# Tuning a nanobody against an AraC family regulator

The target is an AraC family transcriptional regulator from Bacteroidales, possibly just one domain of it.

Target sequence: MASFRKGTHINPKEITITSLDEKLIQKALECIEKNMDNTEYNVEALSADMGLERSSLYRKMQAIAGQTPTEFMRSIRLKRAARLLESGQYSVQEISWMVGFNTPRYFSSYFKEMFGMTPSAYAARNRKQA

Starting nanobody, numbered sequentially: QVQLQESGGGLVQPGGSLRLSCAASGSIKSIWLMGWYRQVPGKERELVATIGNGGKTLFADSARGRFTISRGNAKNTVYLQMNNLKPEDTAVYYCWSDKAVYVFEETWGQGTQVTVSS

Co-folded model of the target and the binder:
Amino acid sequence: MASFRKGTHINPKEITITSLDEKLIQKALECIEKNMDNTEYNVEALSADMGLERSSLYRKMQAIAGQTPTEFMRSIRLKRAARLLESGQYSVQEISWMVGFNTPRYFSSYFKEMFGMTPSAYAARNRKQA
Amino acid sequence: QVQLQESGGGLVQPGGSLRLSCAASGSIKSIWLMGWYRQVPGKERELVATIGNGGKTLFADSARGRFTISRGNAKNTVYLQMNNLKPEDTAVYYCWSDKAVYVFEETWGQGTQVTVSS
């Protein structure tokens, strides 16, 4: 167990997740994954796809994940980006678009915040020495 | 907590095949991704393949065309089918999972040895 971000919010692993909470998270994931590369897919779109008012989505996401819906969606995009970087198949710029960022600079900043290194460094660390 | 149990590793001749299995147990309903990494001693762990709840797969360049990844009927078991194995595929293979809730909810299996040699 090593939450990279545990210094800035409640450790969510200590929160009991109900079966209803798990279904909500799974639905959010489905919606985000279907729209992963859509740079205009935002919290309003997510709440509409989930059949929830934005305020309800905020309350539920905070209670379950300790994150706003915006933060949750971004973390999913960045985790997908990490897998794509590890695959060795795509450039950093291609990956930023594939995961729904329209400015590579924002992608790199958020990625570094979450993973502790730039996307380029992350890819280089995971490449075998050529 | 999630627990991952691998099986299916072993010794195989070049050109042969193996099927690795990974069963997840515990708090598995919020698992978003499962997959396989491998590690040769003295080197960094490297991605082999991942599979998501919706069935979307991702393969490392080294695995494309030779390996496939699938989920079992209950979606808590993941399989890695490895074909046309080469000596450079020799490694410890680790099952891996990630939950969507909160950053870095990764779980790793204990690893299973795959050895490709004549």

All structures and binding effects here are computed predictions, not laboratory measurements.

## 1. L58I, W96Q, F104Y

With L58→I, W96→Q and F104→Y, affinity is predicted to fall far below that of the starting design. The binder docks differently. CDR2 position 58 trades the target's R83, L84 and S87 for Y90, E94 and M98. In CDR3, Q96 loses tryptophan's contact with target R83, while Y104 lands on that arginine, abandoning the target's greasy F4, M114 and F115.

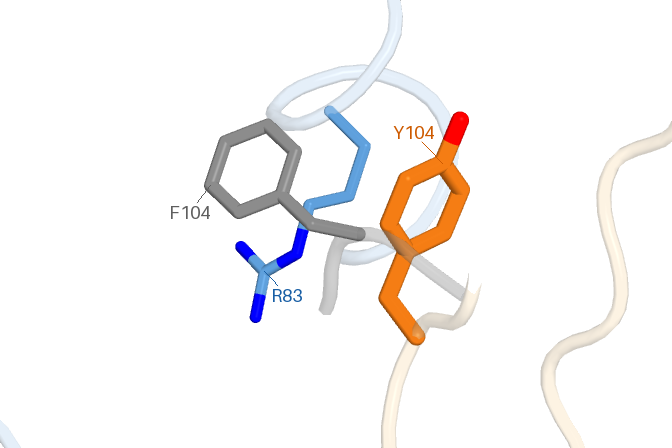
F104→Y near target R83, with the old binder laid onto the new pose, the old side chain gray, the new orange and target residues blue. Only one of the repeated predictions is pictured each time, with dashes for its possible hydrogen bonds; a bond that most other predictions lack is treated as absent in the text.

## 2. L33F, T50I, N53D, V103T

The predicted effect of L33→F, T50→I, N53→D and V103→T is much weaker binding. No reliable pose emerges, so the cause is uncertain. Binder L33 originally touches target R83 and T50 grazes it, so bulkier replacements might crowd that spot. Binder N53 only brushes target Q26, and V103 meets target M114, which may suit polar threonine less well.

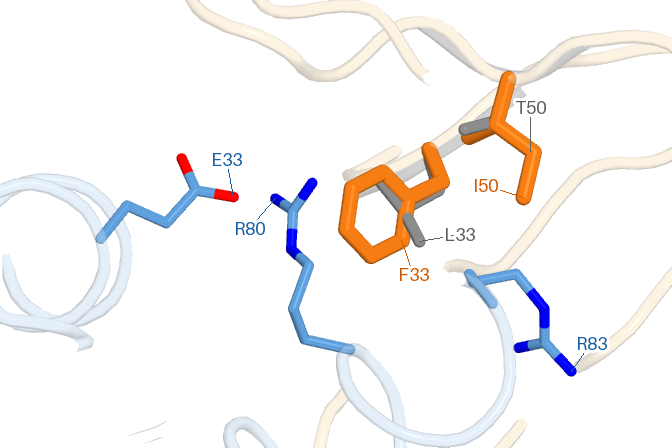
L33→F and T50→I overlaid on the earlier pose, near target E33, R80 and R83.

## 3. W32L, A100I, Y102V

For W32→L, A100→I and Y102→V, the computed call is sharply weakened binding, again without a trustworthy pose. In the current lead, CDR1's W32 spans target L29, E33, I76, K79 and R80, a surface leucine may underfill. Binder A100 fits against target L29 and F72, where isoleucine may be too large, and valine removes the ring that touches target P12.

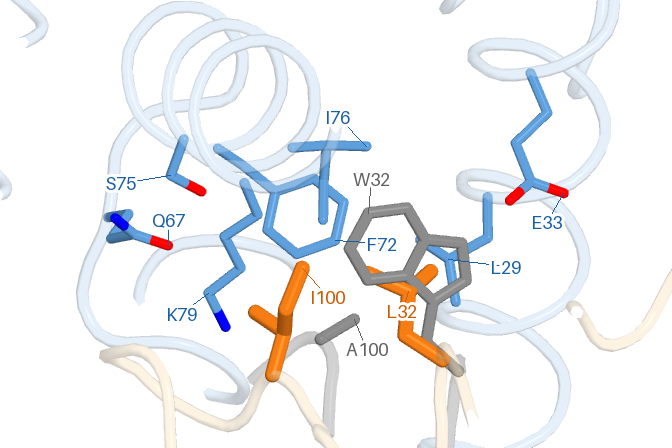
W32→L and A100→I overlaid on the earlier pose, near target L29, E33, F72 and I76.

## 4. D98S, Y102W, V103I, F104Q

Predicted affinity for D98→S, Y102→W, V103→I and F104→Q is severely compromised. This CDR3 rewrite cannot be placed with confidence. Serine cannot keep D98's salt bridge to target K79, and glutamine is a polar substitute for a ring lying against target M114 and F115. Either could matter, as could the extra bulk at binder positions 102 and 103.

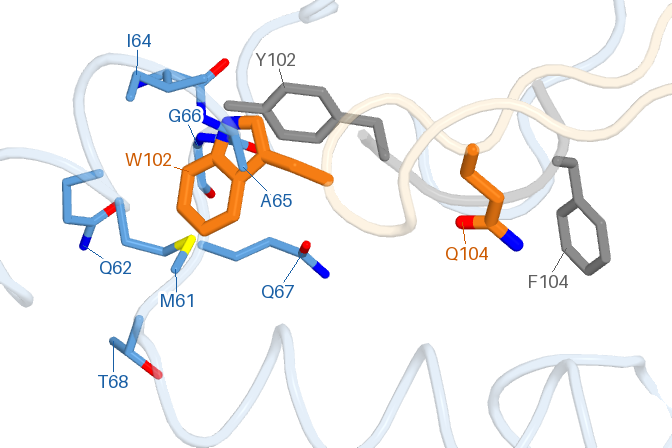
Y102→W and F104→Q overlaid on the earlier pose, near target I64, A65 and Q67.

## 5. I31L, L58T, V103L

The expected consequence of I31→L, L58→T and V103→L is a drop in predicted affinity. Binder position 31 stays off the target, and 103 keeps target M114. The smaller, more polar T58 retains target R83 and L84 but loses S87. That may contribute, and a new hydrogen bond from framework E44 to target Q129 does not rescue the variant.

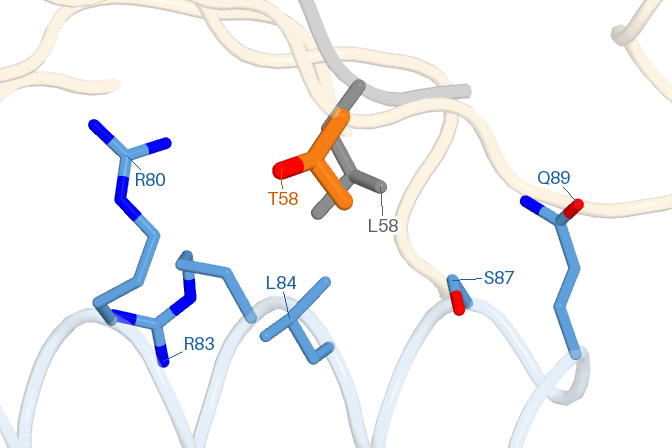
L58→T beside target R83, L84 and S87.

## 6. L58E, Y102M, E105K

With L58→E, Y102→M and E105→K, the modelled binder grips far less well. The pose shifts, and E58 keeps only target L84, a poor partner for a charge. Binder M102 exchanges target P12 and a backbone hydrogen bond to K79 for Q67, while position 105 stays uninvolved. Framework D61 also loses its backbone bond to target S87.

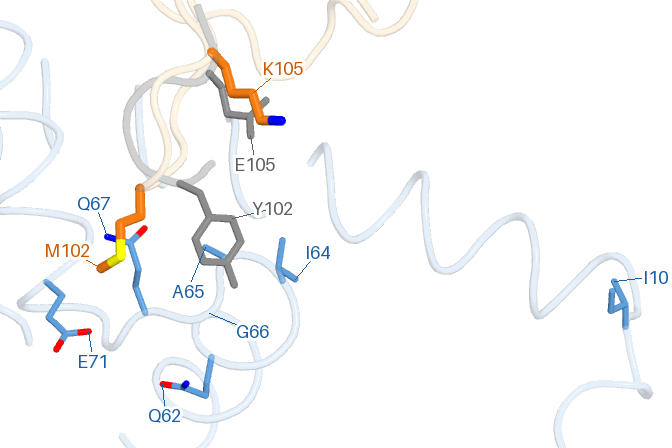
Y102→M and E105→K near target A65, Q67 and E71.

## 7. W32F, N53V, K99G

Given W32→F, N53→V and K99→G, affinity is expected to increase. Binder F32 gives up tryptophan's hydrogen bond to target E33 but still covers L29, E33, I76 and K79. Where asparagine hardly reached the target, V53 rests against its L29 and E30 and bonds to E33 through the backbone. Binder G99 keeps its backbone bond to target K79.

As the pose shifts, binder G54 also bonds to target E33, and D98 adds a salt bridge to target R83. A closer CDR2 fit plausibly helps, though no mutation is tested alone. This variant becomes the current lead.

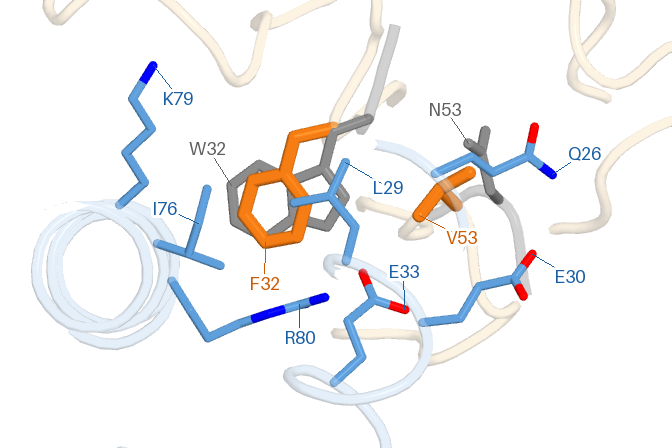
W32→F and N53→V among target L29, E30, E33, I76 and K79.

## 8. K29F, L58V, D98E, Y102I

K29→F, L58→V, D98→E and Y102→I are predicted to strengthen binding. Binder K29 merely skims target E22, whereas F29 spreads across target I17, E22, I25 and Q26, probably burying more hydrophobic surface.

The other mutations shed contacts: V58 loses target S87, E98 keeps the salt bridge to target R83 but not K79, and I102 loses target P12 and its bond to K79. Binder F104 gains contact with target M114 and F115. All four mutations carry forward.

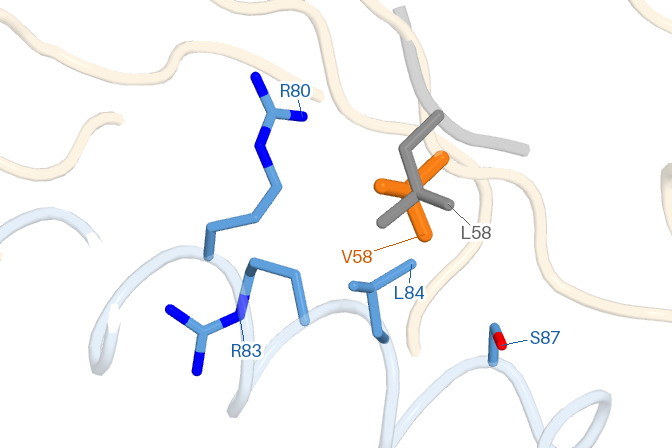
L58→V beside target R83, L84 and S87.

## 9. T57I, E98L, G99A

With T57→I, E98→L and G99→A, the binder is predicted to hold far less tightly than the current lead, with no dependable pose. Leucine removes the acid paired with target R83, a plausible cost. Alanine may also constrain the CDR3 backbone where it bonds to target K79. Binder T57 has only a glancing contact with target R80 to lose.

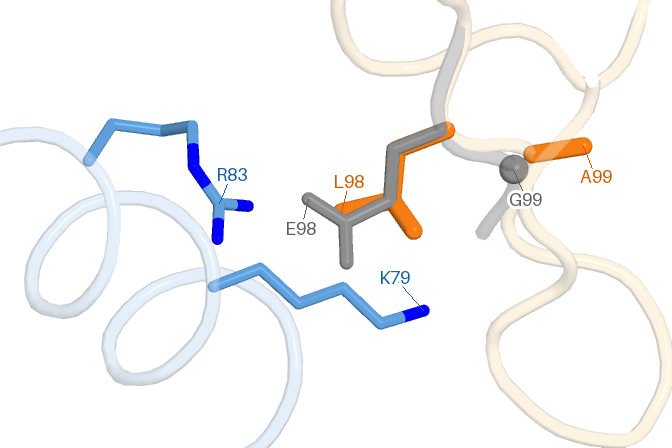
E98→L and G99→A overlaid on the earlier pose, near target K79 and R83.

## 10. S27T, V53L, V58T, G99K

For S27→T, V53→L, V58→T and G99→K, computed affinity is badly compromised. Binder L53 reaches target Q26 and L29 but loses E30 and the backbone bond to E33, suggesting leucine fits less neatly. Binder T58 trades contact with target R83 for a hydrogen bond to R80. Position 27 stays clear of the target, and 99 keeps its backbone bond.

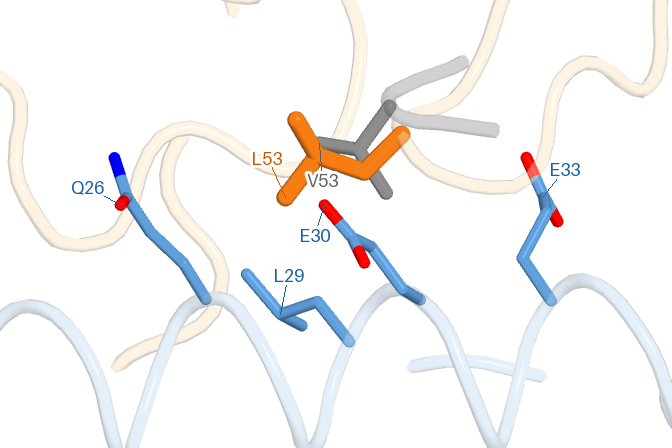
V53→L beside target Q26, L29, E30 and E33.

## 11. S27I, G52A, F59Y, F104Y

S27→I, G52→A, F59→Y and F104→Y are expected to weaken binding. Binder Y104 leaves target M114 and F115, perhaps because its hydroxyl suits that nonpolar patch poorly. The pose shifts, pulling binder F29 off target E22 and I25. Binder I27 and A52 only graze the target, and Y59 keeps the backbone bond to target Q89.

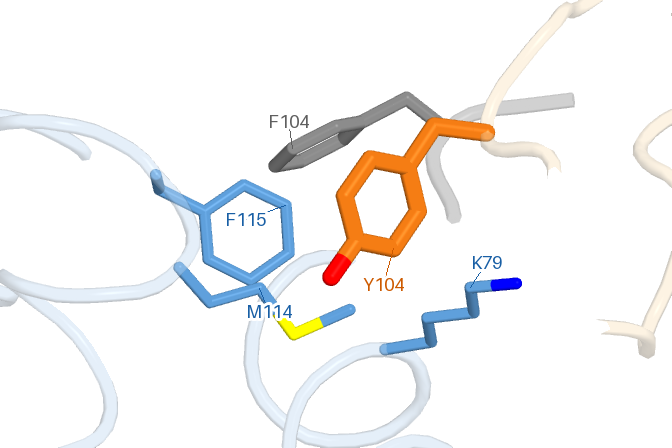
F104→Y near target K79, M114 and F115.

## 12. F32W, V53N, G54L, V101P

Carrying F32→W, V53→N, G54→L and V101→P, the binder is predicted to hold on much more weakly. Its N53 loses target L29 and E30, W32 swaps target E33 for M36, and P101 moves from target A65 to S75 and I76. Binder L54 adds contacts with target E30, E33 and K34, but K56 loses its backbone bond to that E33.

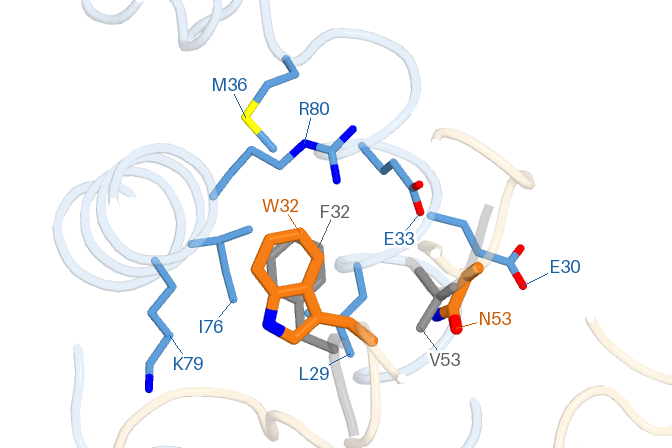
F32→W and V53→N among target L29, E30, E33 and M36.

## 13. F32D, G54L, K56L, E98D

After F32→D, G54→L, K56→L and E98→D, predicted affinity stays about the same. Binder D32 forms a salt bridge with target R80 but sits near the like-charged E33. Binder L54 adds contacts with target E30, E33 and K34, L56 keeps its backbone bond to target E33, and D98 pairs with both target K79 and R83. These gains may offset the lost ring. The current lead stands.

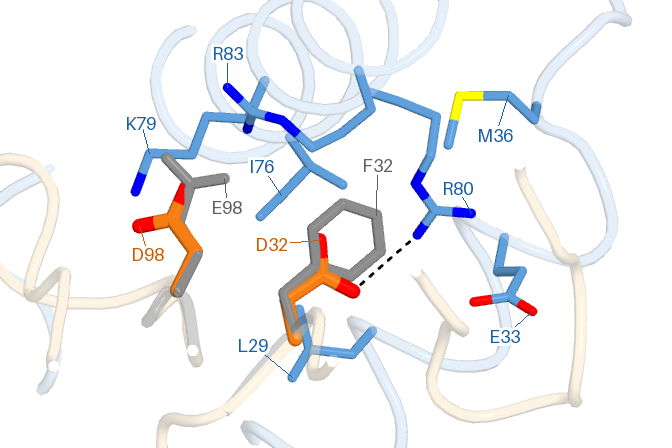
F32→D and E98→D near target E33, K79, R80 and R83.

## 14. S30T, T50N, G54K, F59Y

The predicted result of S30→T, T50→N, G54→K and F59→Y is weaker binding. Binder K54 touches target E30 and E33 without forming a salt bridge, while T30 and Y59 change little. Binder N50 trades target R83 for a hydrogen bond to R80. Binder V58 also loses target R83, and F29 loses target I25, so thinner packing may be responsible.

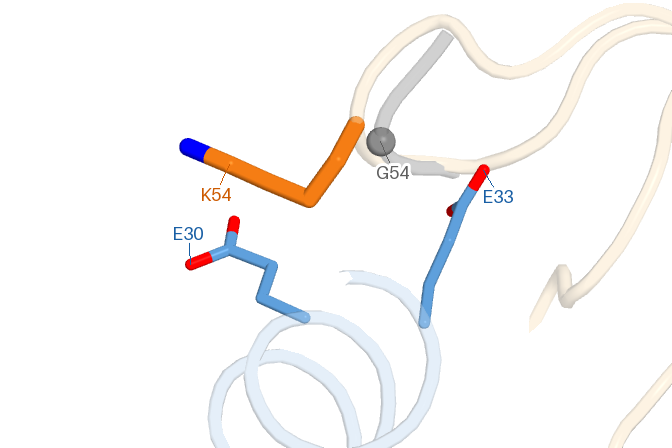
G54→K beside target E30 and E33.

## 15. I28Y, V53A, I102M

The modelled call on I28→Y, V53→A and I102→M is weakened binding. Binder Y28 gains target I17 and E22, M102 reaches target Q67, and the smaller A53 loses target E30. The pose shifts, separating binder F29 from target E22 and I25, and F32 from target L29. The new contacts seem to displace useful ones.

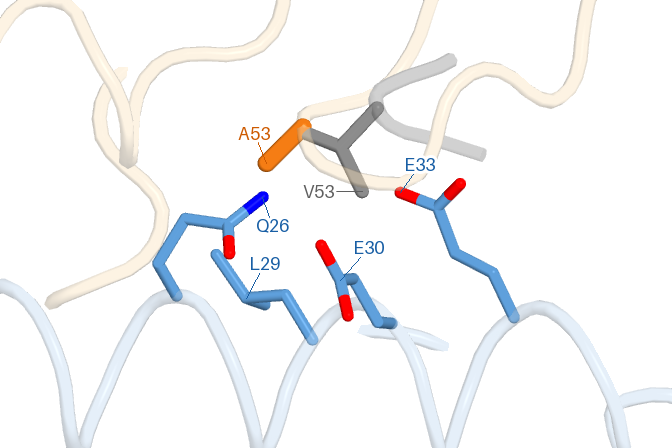
V53→A beside target Q26, L29, E30 and E33.

## 16. V53N, V58L, E98D

With V53→N, V58→L and E98→D, predicted affinity is compromised. Binder L58 regains target S87, D98 regains its salt bridge to target K79, and N53 bonds to the backbone of target Q26. However, N53 loses target E30, and binder D61 loses its bond to target S87. The contacts alone do not clearly explain the decline.

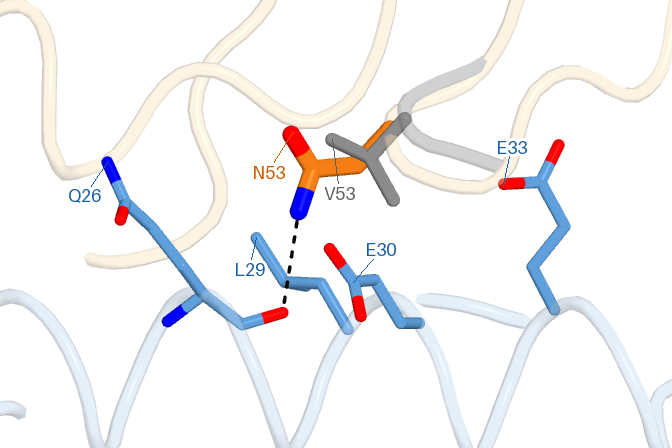
V53→N beside target Q26, L29, E30 and E33.

## 17. L33V, T50G, G55A

The computed consequence of L33→V, T50→G and G55→A is weakened binding. Both shortened binder residues, 33 and 50, lose target R83, probably leaving that arginine less well enclosed. Binder A55 only skims target E33, as glycine did, and K56 loses its backbone bond there.

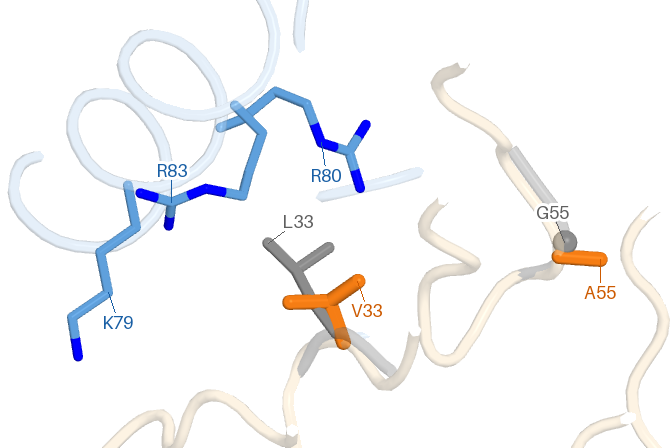
L33→V and G55→A, with target K79, R80 and R83.

## What this target wants

The best design is variant 8, carrying K29→F, W32→F, N53→V, L58→V, D98→E, K99→G and Y102→I. It is predicted to bind better than the start, with a confidently modelled interface.

Final sequence: QVQLQESGGGLVQPGGSLRLSCAASGSIFSIFLMGWYRQVPGKERELVATIGVGGKTVFADSARGRFTISRGNAKNTVYLQMNNLKPEDTAVYYCWSEGAVIVFEETWGQGTQVTVSS

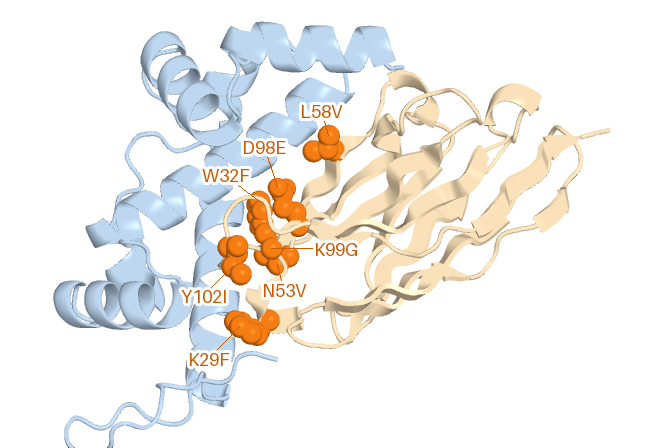
The final complex, with the target pale blue, the binder pale orange and mutated side chains as orange spheres.

Mutations always came in groups, so individual preferences are inferences. The predictions favor phenylalanine at binder position 29, over target I17 and I25, and at 104, against target M114 and F115. A ring at binder 32 suits target L29 and I76, although aspartate is tolerated alongside other changes. Valine at binder 53 fits target L29 and E30, while the CDR2 backbone bonds to target E33.

Around target R83, they favor keeping binder L33, Y37, T50, W96, a hydrophobic V58 and an acid at 98. Framework L47, D61 and R64 extend the interface across target E86, S87 and Q89.

The predictions argue against polar residues at binder 58 and 104, removing the acid at 98, shrinking 33 and 50 together, and adding contacts that pull F29 and F32 out of place.